Nanobody variants against a bacterial anti-sigma factor antagonist

The surface this nanobody covers on its target, a bacterial anti-sigma factor antagonist, is made up of helices and their neighboring loops.

Target sequence: MEGNILVIQVEEQRVDMVIARRFREMLAEQIKEHPRQIILDLTRASYFDSSALGALVAFLKDIRAYGGHLVLCNLSRSLLALLKLSKLDLLFDIKGSIEEAKSYMKSSVTG

Starting nanobody (VHH) sequence: QWQLVESGGGLVQAGGSLRLSCTASGFIFSLSAMGWYRQTAGNEREWVALINTDGETLYADSVKGRFTISRDNAKNTVYLQMNSLKPEDTAVYYCTAFEVDDRTNDFFFYWGQGTPVTVSS

Predicted structure:
């Protein structure tokens, strides 16, 4: 397998306005070496409000800038609904599980 | 300079109703999603309701069926109609706005100063 997939597990259960800046900085640090394939695992993030969406968009922008590919997985029902409401779900590749995300990324690379 | 000004809060008996208003200036209201958050004493802020530029809405489970968000783009105003109020709805209610810049994908998020709502049993 040529591409290493970086899996980032979000540890915060609640991402709000107070934490959103530090969350963005932590994400940016994780991709300093420009990994080509990233999965963001949101299993533990039970609360994710609209004030934190900027961190996700900035992360996607940073990854796209160096040609990387980002997949989100394990979204709570409320986060998925928030992304759909803001139409930000159109910007992201979203899968139900890490396994589905890995399978999706392998298909994209071989295609 | 952008500004969000909430009004309509106050004291109300359980089972009663209130209508909150939020008037916006200093940004393009019709291009922004609007919302309401609330903060109860000793707790973090939580979202209550959101409405996007197309009029689609999203509600927190705790208020679904009782609260209705709406917007009037001609008046740069978003509303929250709160029916069947419960003591648990006691909070400071904040108007919010957010938008994504189509050219840069930058995200902007704005807060009002809040309007208090007290629901007595």

All structures and outcomes here come from computation, not from experiment. Residues are numbered sequentially along each chain, not by an antibody scheme. Each round makes a substitution in the baseline, the best-ranked nanobody so far. The first baseline is the starting design, which has no reliable modelled position on the target.

Q: Suppose someone swaps in F107Y, in the nanobody's CDR3 loop. Would that be an upgrade for predicted binding?

A: No, a downgrade. Tyrosine keeps the aromatic ring and adds a polar hydroxyl. Neither version is placed reliably on the target, so no contact explains the loss.

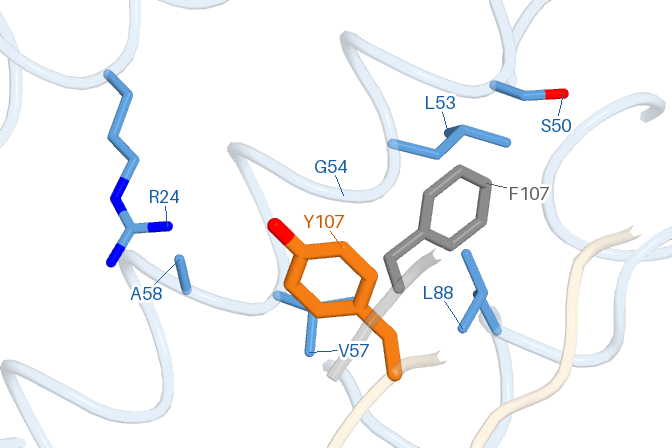
F107Y near target residues including S50, L53, G54 and V57, with the old side chain in gray, the new one in orange and the target's residues in blue. The close-ups each come from a single predicted structure, whose polar contacts are dashed; the text follows the consensus of the predictions, so the two can differ.

Q: What would you expect V100M, in CDR3, to do to the strength of binding, if anything?

A: It is predicted to weaken it. A compact, branched side chain becomes longer and more flexible while staying hydrophobic. The modelled complex is too uncertain to show why that hurts.

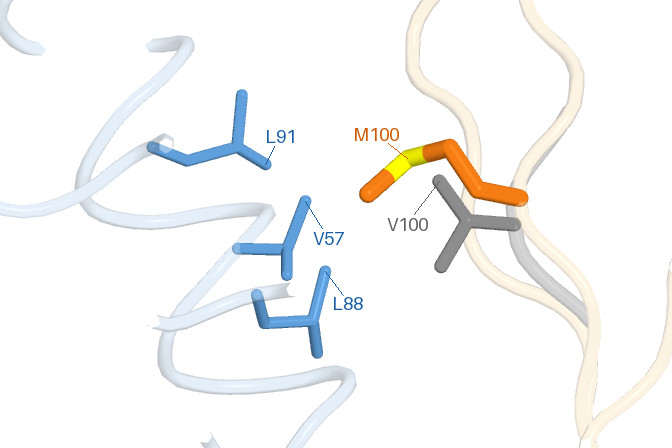
V100M with target residues V57, L88 and L91.

Q: Would the N52M variant, altered in CDR2, be preferred over the baseline for engaging the target?

A: No, the baseline is predicted to bind better. Methionine lacks asparagine's hydrogen-bonding amide, which may matter, although neither model gives trustworthy contacts.

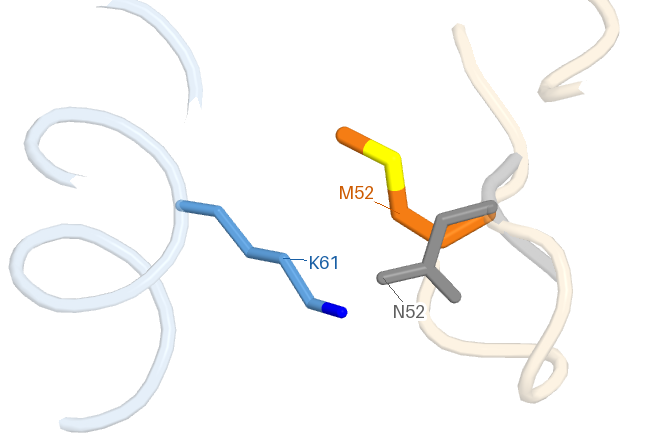
N52M with target K61, the old binder overlaid on the new pose.

Q: Suppose L58D goes into CDR2. Is that an upgrade for modelled binding?

A: No, a downgrade. A hydrophobic side chain gives way to a charged one, which is generally costly to bury. With the docking unresolved, that explanation is only a possibility.

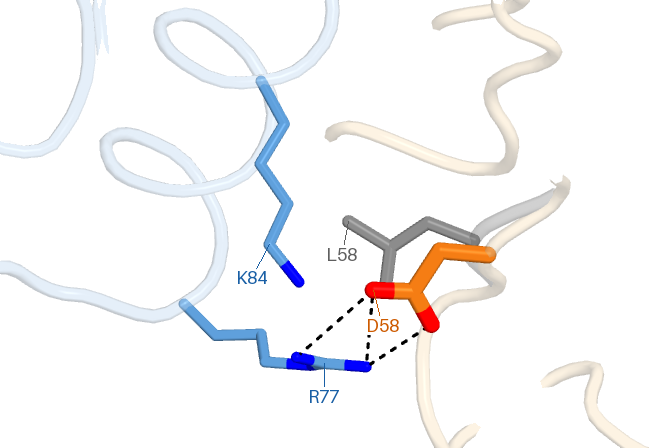
L58D with target R77 and K84, the old binder overlaid on the new pose.

Q: What effect, if any, would you expect from F109L in CDR3?

A: Weaker binding is the prediction. Leucine removes the aromatic ring but keeps the position hydrophobic. Neither residue has dependable contacts to compare.

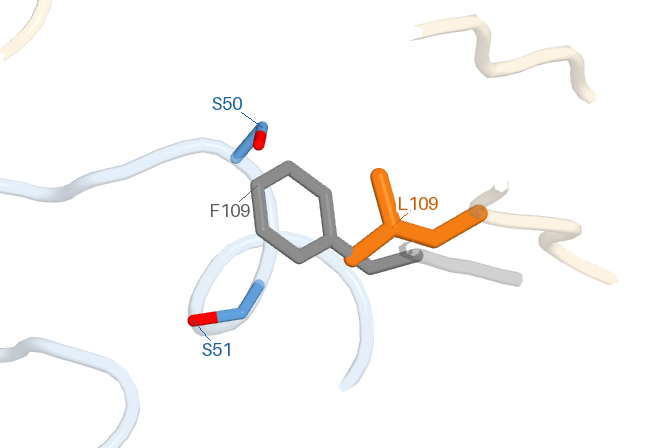
F109L with target S50 and S51.

Q: Would D106F, in CDR3, be preferred over the baseline?

A: No, the baseline has the better computed binding. The loop trades a negative charge for a large nonpolar ring, and how it meets the target stays unclear.

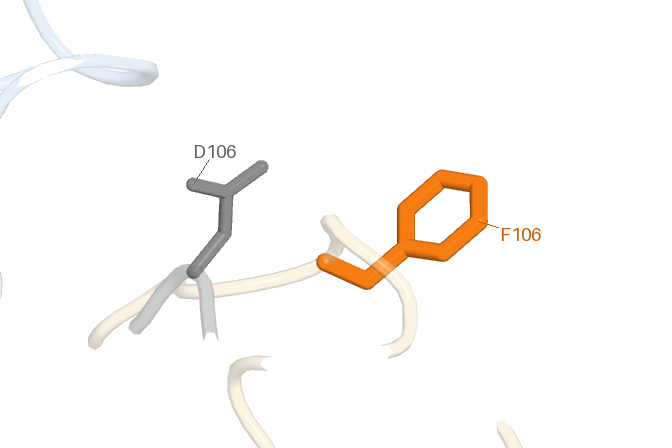
D106F, the old binder overlaid on the new pose, with no target residue close enough to draw.

Q: Suppose someone makes F98I, near the start of CDR3. Is that an upgrade?

A: No, a predicted downgrade for binding. Isoleucine is still hydrophobic but lacks the broad, flat face of phenylalanine. Shape may matter here, though the uncertain models cannot confirm it.

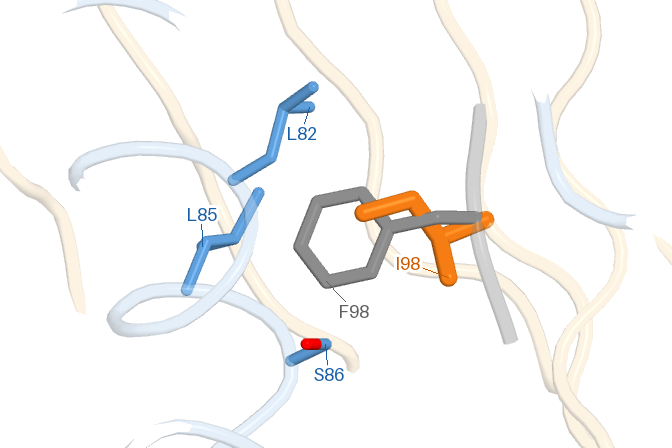
F98I with target L82, L85 and S86, the old binder overlaid on the new pose.

Q: What would you expect T104Y, in CDR3, to do to binding strength?

A: The prediction is that it weakens it. Both residues carry a hydroxyl, but tyrosine holds it at the end of a bulky ring. No reliable contacts are available to account for the result.

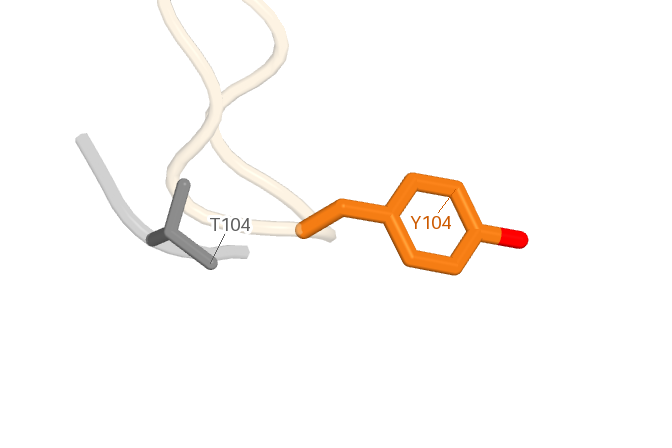
T104Y, the old binder overlaid on the new pose, with no target residue near enough to show.

Q: Would the CDR3 variant D106Q be favored over the baseline for engaging the target?

A: No, the baseline is expected to bind better, again with neither docked convincingly. Polar glutamine and nonpolar phenylalanine both lose to aspartate here, which suggests that its negative charge is useful.

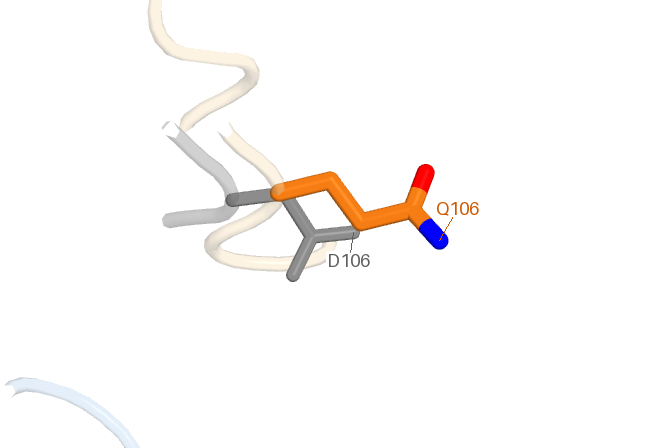
D106Q, the old binder overlaid on the new pose, with no target residue within drawing range.

Q: Suppose N52Y is swapped into CDR2. Would predicted binding get an upgrade?

A: No, a downgrade. The contacts remain unknown, but tyrosine and methionine are both larger than asparagine and both lack its amide. Either difference could be responsible.

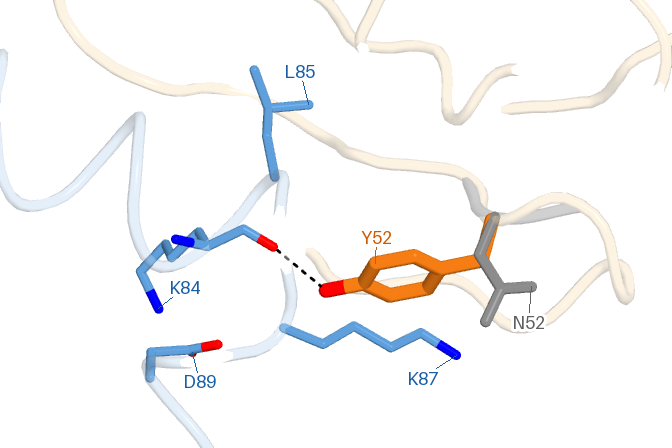
N52Y with target K84, L85, K87 and D89, the old binder overlaid on the new pose.

Q: What would you expect F109D, in CDR3, to do to the strength of binding?

A: It is predicted to strengthen it, and F109D is carried into a new baseline. The nanobody now takes up a well-defined position, in which its D109 only grazes target S50 and S51.

Such light contact does not explain the gain on its own. Since leucine does worse than phenylalanine and aspartate does better, a plausible inference is that a small, charged side chain suits a spot beside two serines better than a hydrophobic one does.

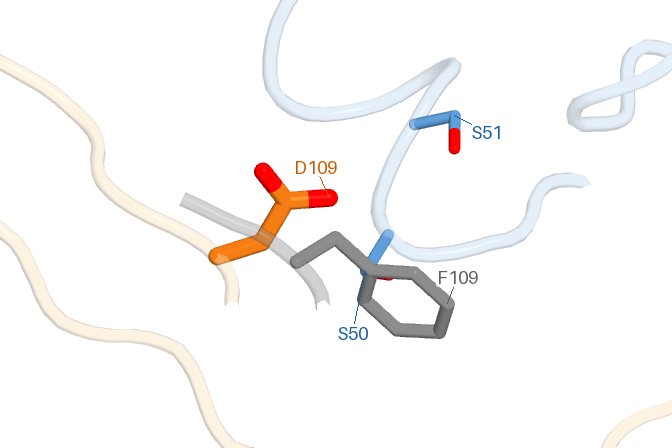
F109D with target S50 and S51.

Q: Would D102Y, in CDR3, be preferred over this baseline?

A: Yes, it is predicted to bind better, and it is kept alongside F109D. Nanobody D102 makes no consistent contact with the target, whereas Y102 hydrogen-bonds to the backbone of target K87 and rests against target L91. Tyrosine's longer reach and its mix of polar and nonpolar surface may help, as may the removal of a charge near a leucine.

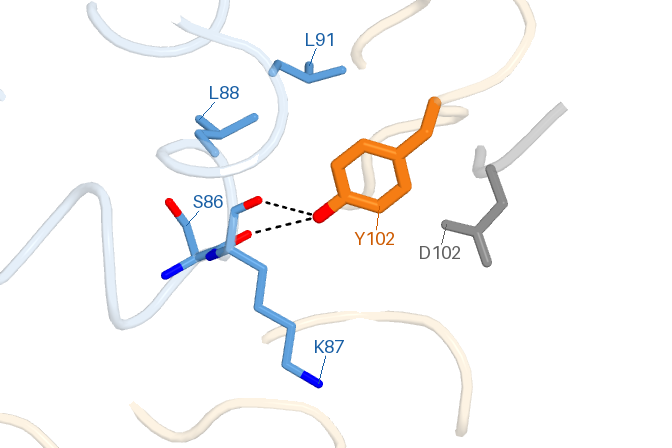
D102Y with target S86, K87, L88 and L91.

Q: Suppose someone swaps in D54F, in CDR2. Is that an upgrade for computed binding?

A: No, a downgrade. Nanobody D54 forms a salt bridge with target K87. Phenylalanine can lie against that lysine but offers it no opposite charge, and the packing apparently does not make up for the lost bridge.

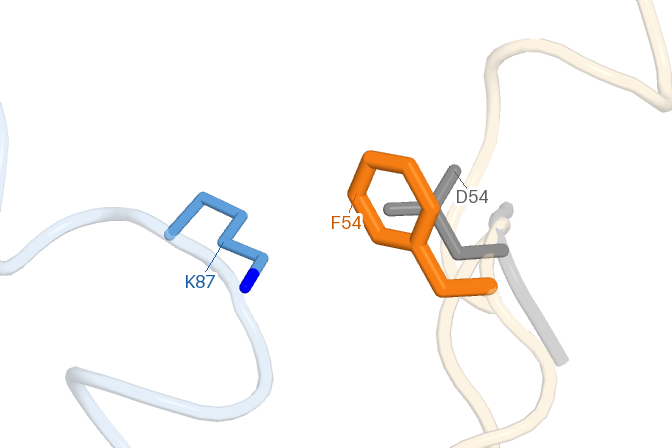
D54F with target K87.

Q: What would you expect from D54T at the same position?

A: Binding is predicted to weaken. Threonine is small and polar, yet it only brushes target K87. A large and a small neutral replacement both fall short, pointing to the salt bridge as the likely value of D54.

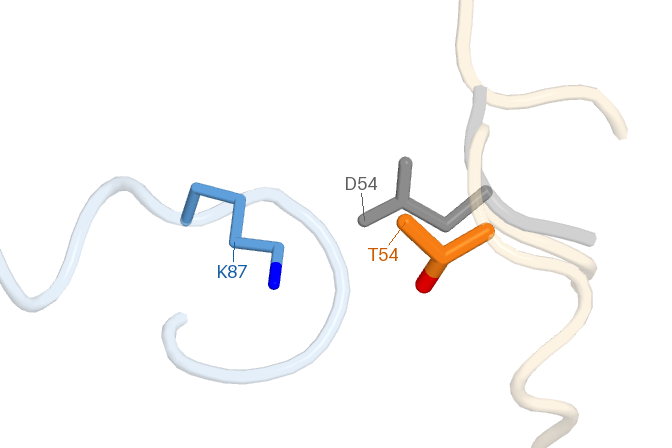
D54T with target K87.

Q: Would I28T, in CDR1, be preferred over the baseline for engaging the target?

A: No; neither is predicted to bind better, so I28 stays. Neither isoleucine nor threonine keeps in contact with the target here, which probably explains the tolerance. Elsewhere, nanobody R45 gains a backbone hydrogen bond to target Y47, with no evident benefit overall.

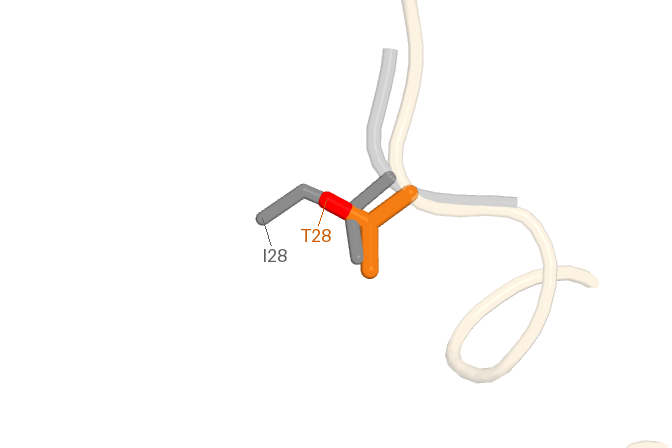
I28T, with no target residue close enough to draw.

Q: Suppose L58F goes into CDR2. Would that be an upgrade for predicted binding?

A: No, a large downgrade. In the baseline, nanobody L58 nestles against A81 and L85 on a target helix, but with phenylalanine the nanobody can no longer be placed reliably. The rigid ring may be too bulky. Together with the loss for L58D in the starting design, this suggests that the site needs both hydrophobicity and a suitable shape.

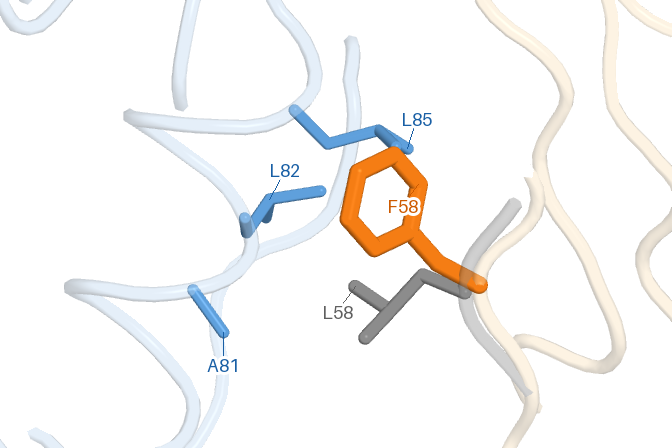
L58F with target A81, L82 and L85, the variant overlaid on the earlier design's pose.

Q: What would you expect N105L, in CDR3, to do to binding strength, if anything?

A: It is predicted to strengthen it greatly, and N105L joins the baseline. Nanobody N105 leans on target K61 alone, while L105 keeps that contact and also reaches target L60 and L91. Leucine is close to asparagine in size but nonpolar, so it probably fits better among those leucines and the hydrocarbon stem of the lysine. Nanobody L58 also picks up contact with target L82, which may contribute.

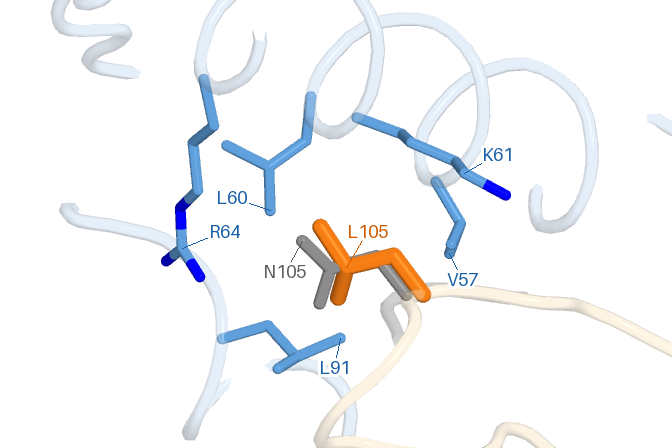
N105L with target V57, L60, K61, R64 and L91.

Q: Would Y102N, in CDR3, be preferred over the updated baseline?

A: No; modelled binding is about equal, so Y102 stays. Asparagine still touches target L91 but loses the hydrogen bond to the target K87 backbone. Meanwhile, nanobody V100 gains contact with target V57, and nanobody D109 gains a hydrogen bond to target S50, which may compensate. The ring therefore seems dispensable in this baseline, and part of the earlier gain may come from removing aspartate.

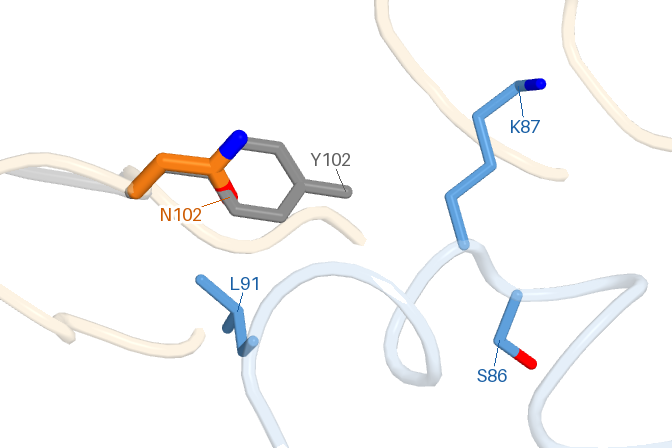
Y102N with target S86, K87 and L91.

Q: Suppose someone puts F98P into CDR3. Is that an upgrade for predicted binding?

A: No, a large downgrade. Nanobody F98 lies against target S50, L53 and S86, linking two stretches of the target, while the proline variant has no dependable docking position. Proline removes the ring and also restricts the backbone. Because F98I also loses in the starting design, the broad aromatic surface probably matters.

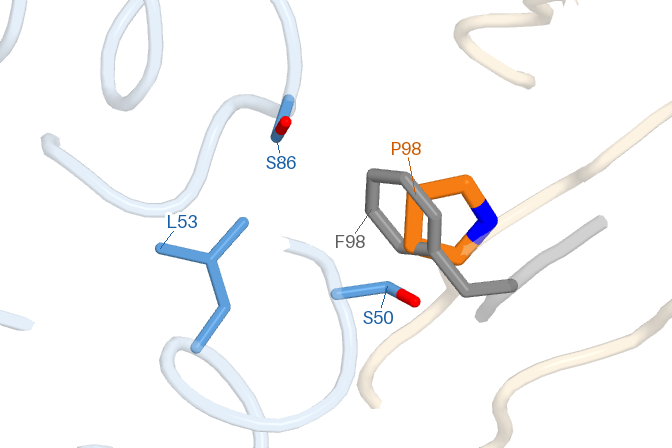
F98P with target S50, L53 and S86.

The best design of the series carries F109D, D102Y and N105L. It ranks far above the start, and its interface is predicted with confidence.

Final sequence: QWQLVESGGGLVQAGGSLRLSCTASGFIFSLSAMGWYRQTAGNEREWVALINTDGETLYADSVKGRFTISRDNAKNTVYLQMNSLKPEDTAVYYCTAFEVDYRTLDFFDYWGQGTPVTVSS

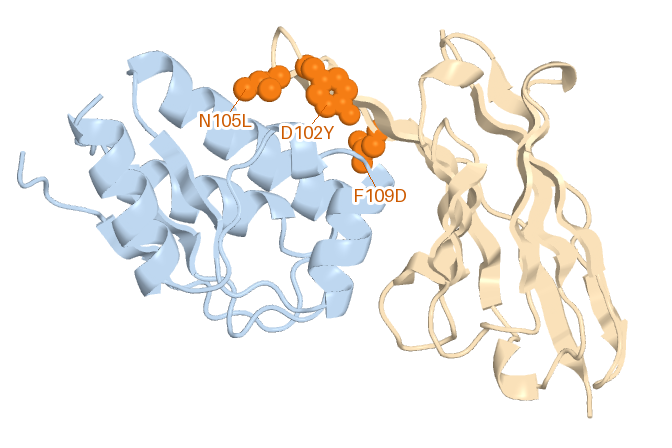
The whole final complex, with the target in pale blue, the binder in pale orange and the side chains that differ from the start as orange spheres.

Against this target, the predictions favor hydrophobic side chains across the helices. In CDR3, L105 covers target L60, K61 and L91, and V100 meets target L88 and L91. Aromatic F98 and F107 both lie against target S50 and L53, with F107 extending to target G54 and V57. In CDR2, L50 and L58 meet target L85, and L58 also covers target A81 and L82.

Around that core, the models favor matched polar groups. Nanobody D54 and D106 form salt bridges with target K87 and K61 respectively, N52 hydrogen-bonds to the target L85 backbone, and T104 makes a backbone hydrogen bond with target K61. Aspartate is the best residue tried at nanobody position 109, while 102 accepts either tyrosine or asparagine. The framework adds untested contacts: Y37 with target D49 and S50, R45 with target R14 and M17, and E46 and W47 with target Y47. Its E44 sits near the like-charged target D16.

The predictions argue against neutralizing nanobody D54 or D106, putting a ring or a negative charge at 58, removing the ring at 98, adding a hydroxyl at 107, or leaving 109 hydrophobic. They also disfavor the larger side chains tried at 52, 100 and 104. They favor well-fitting nonpolar groups against the target's leucines and acidic partners for its two interface lysines.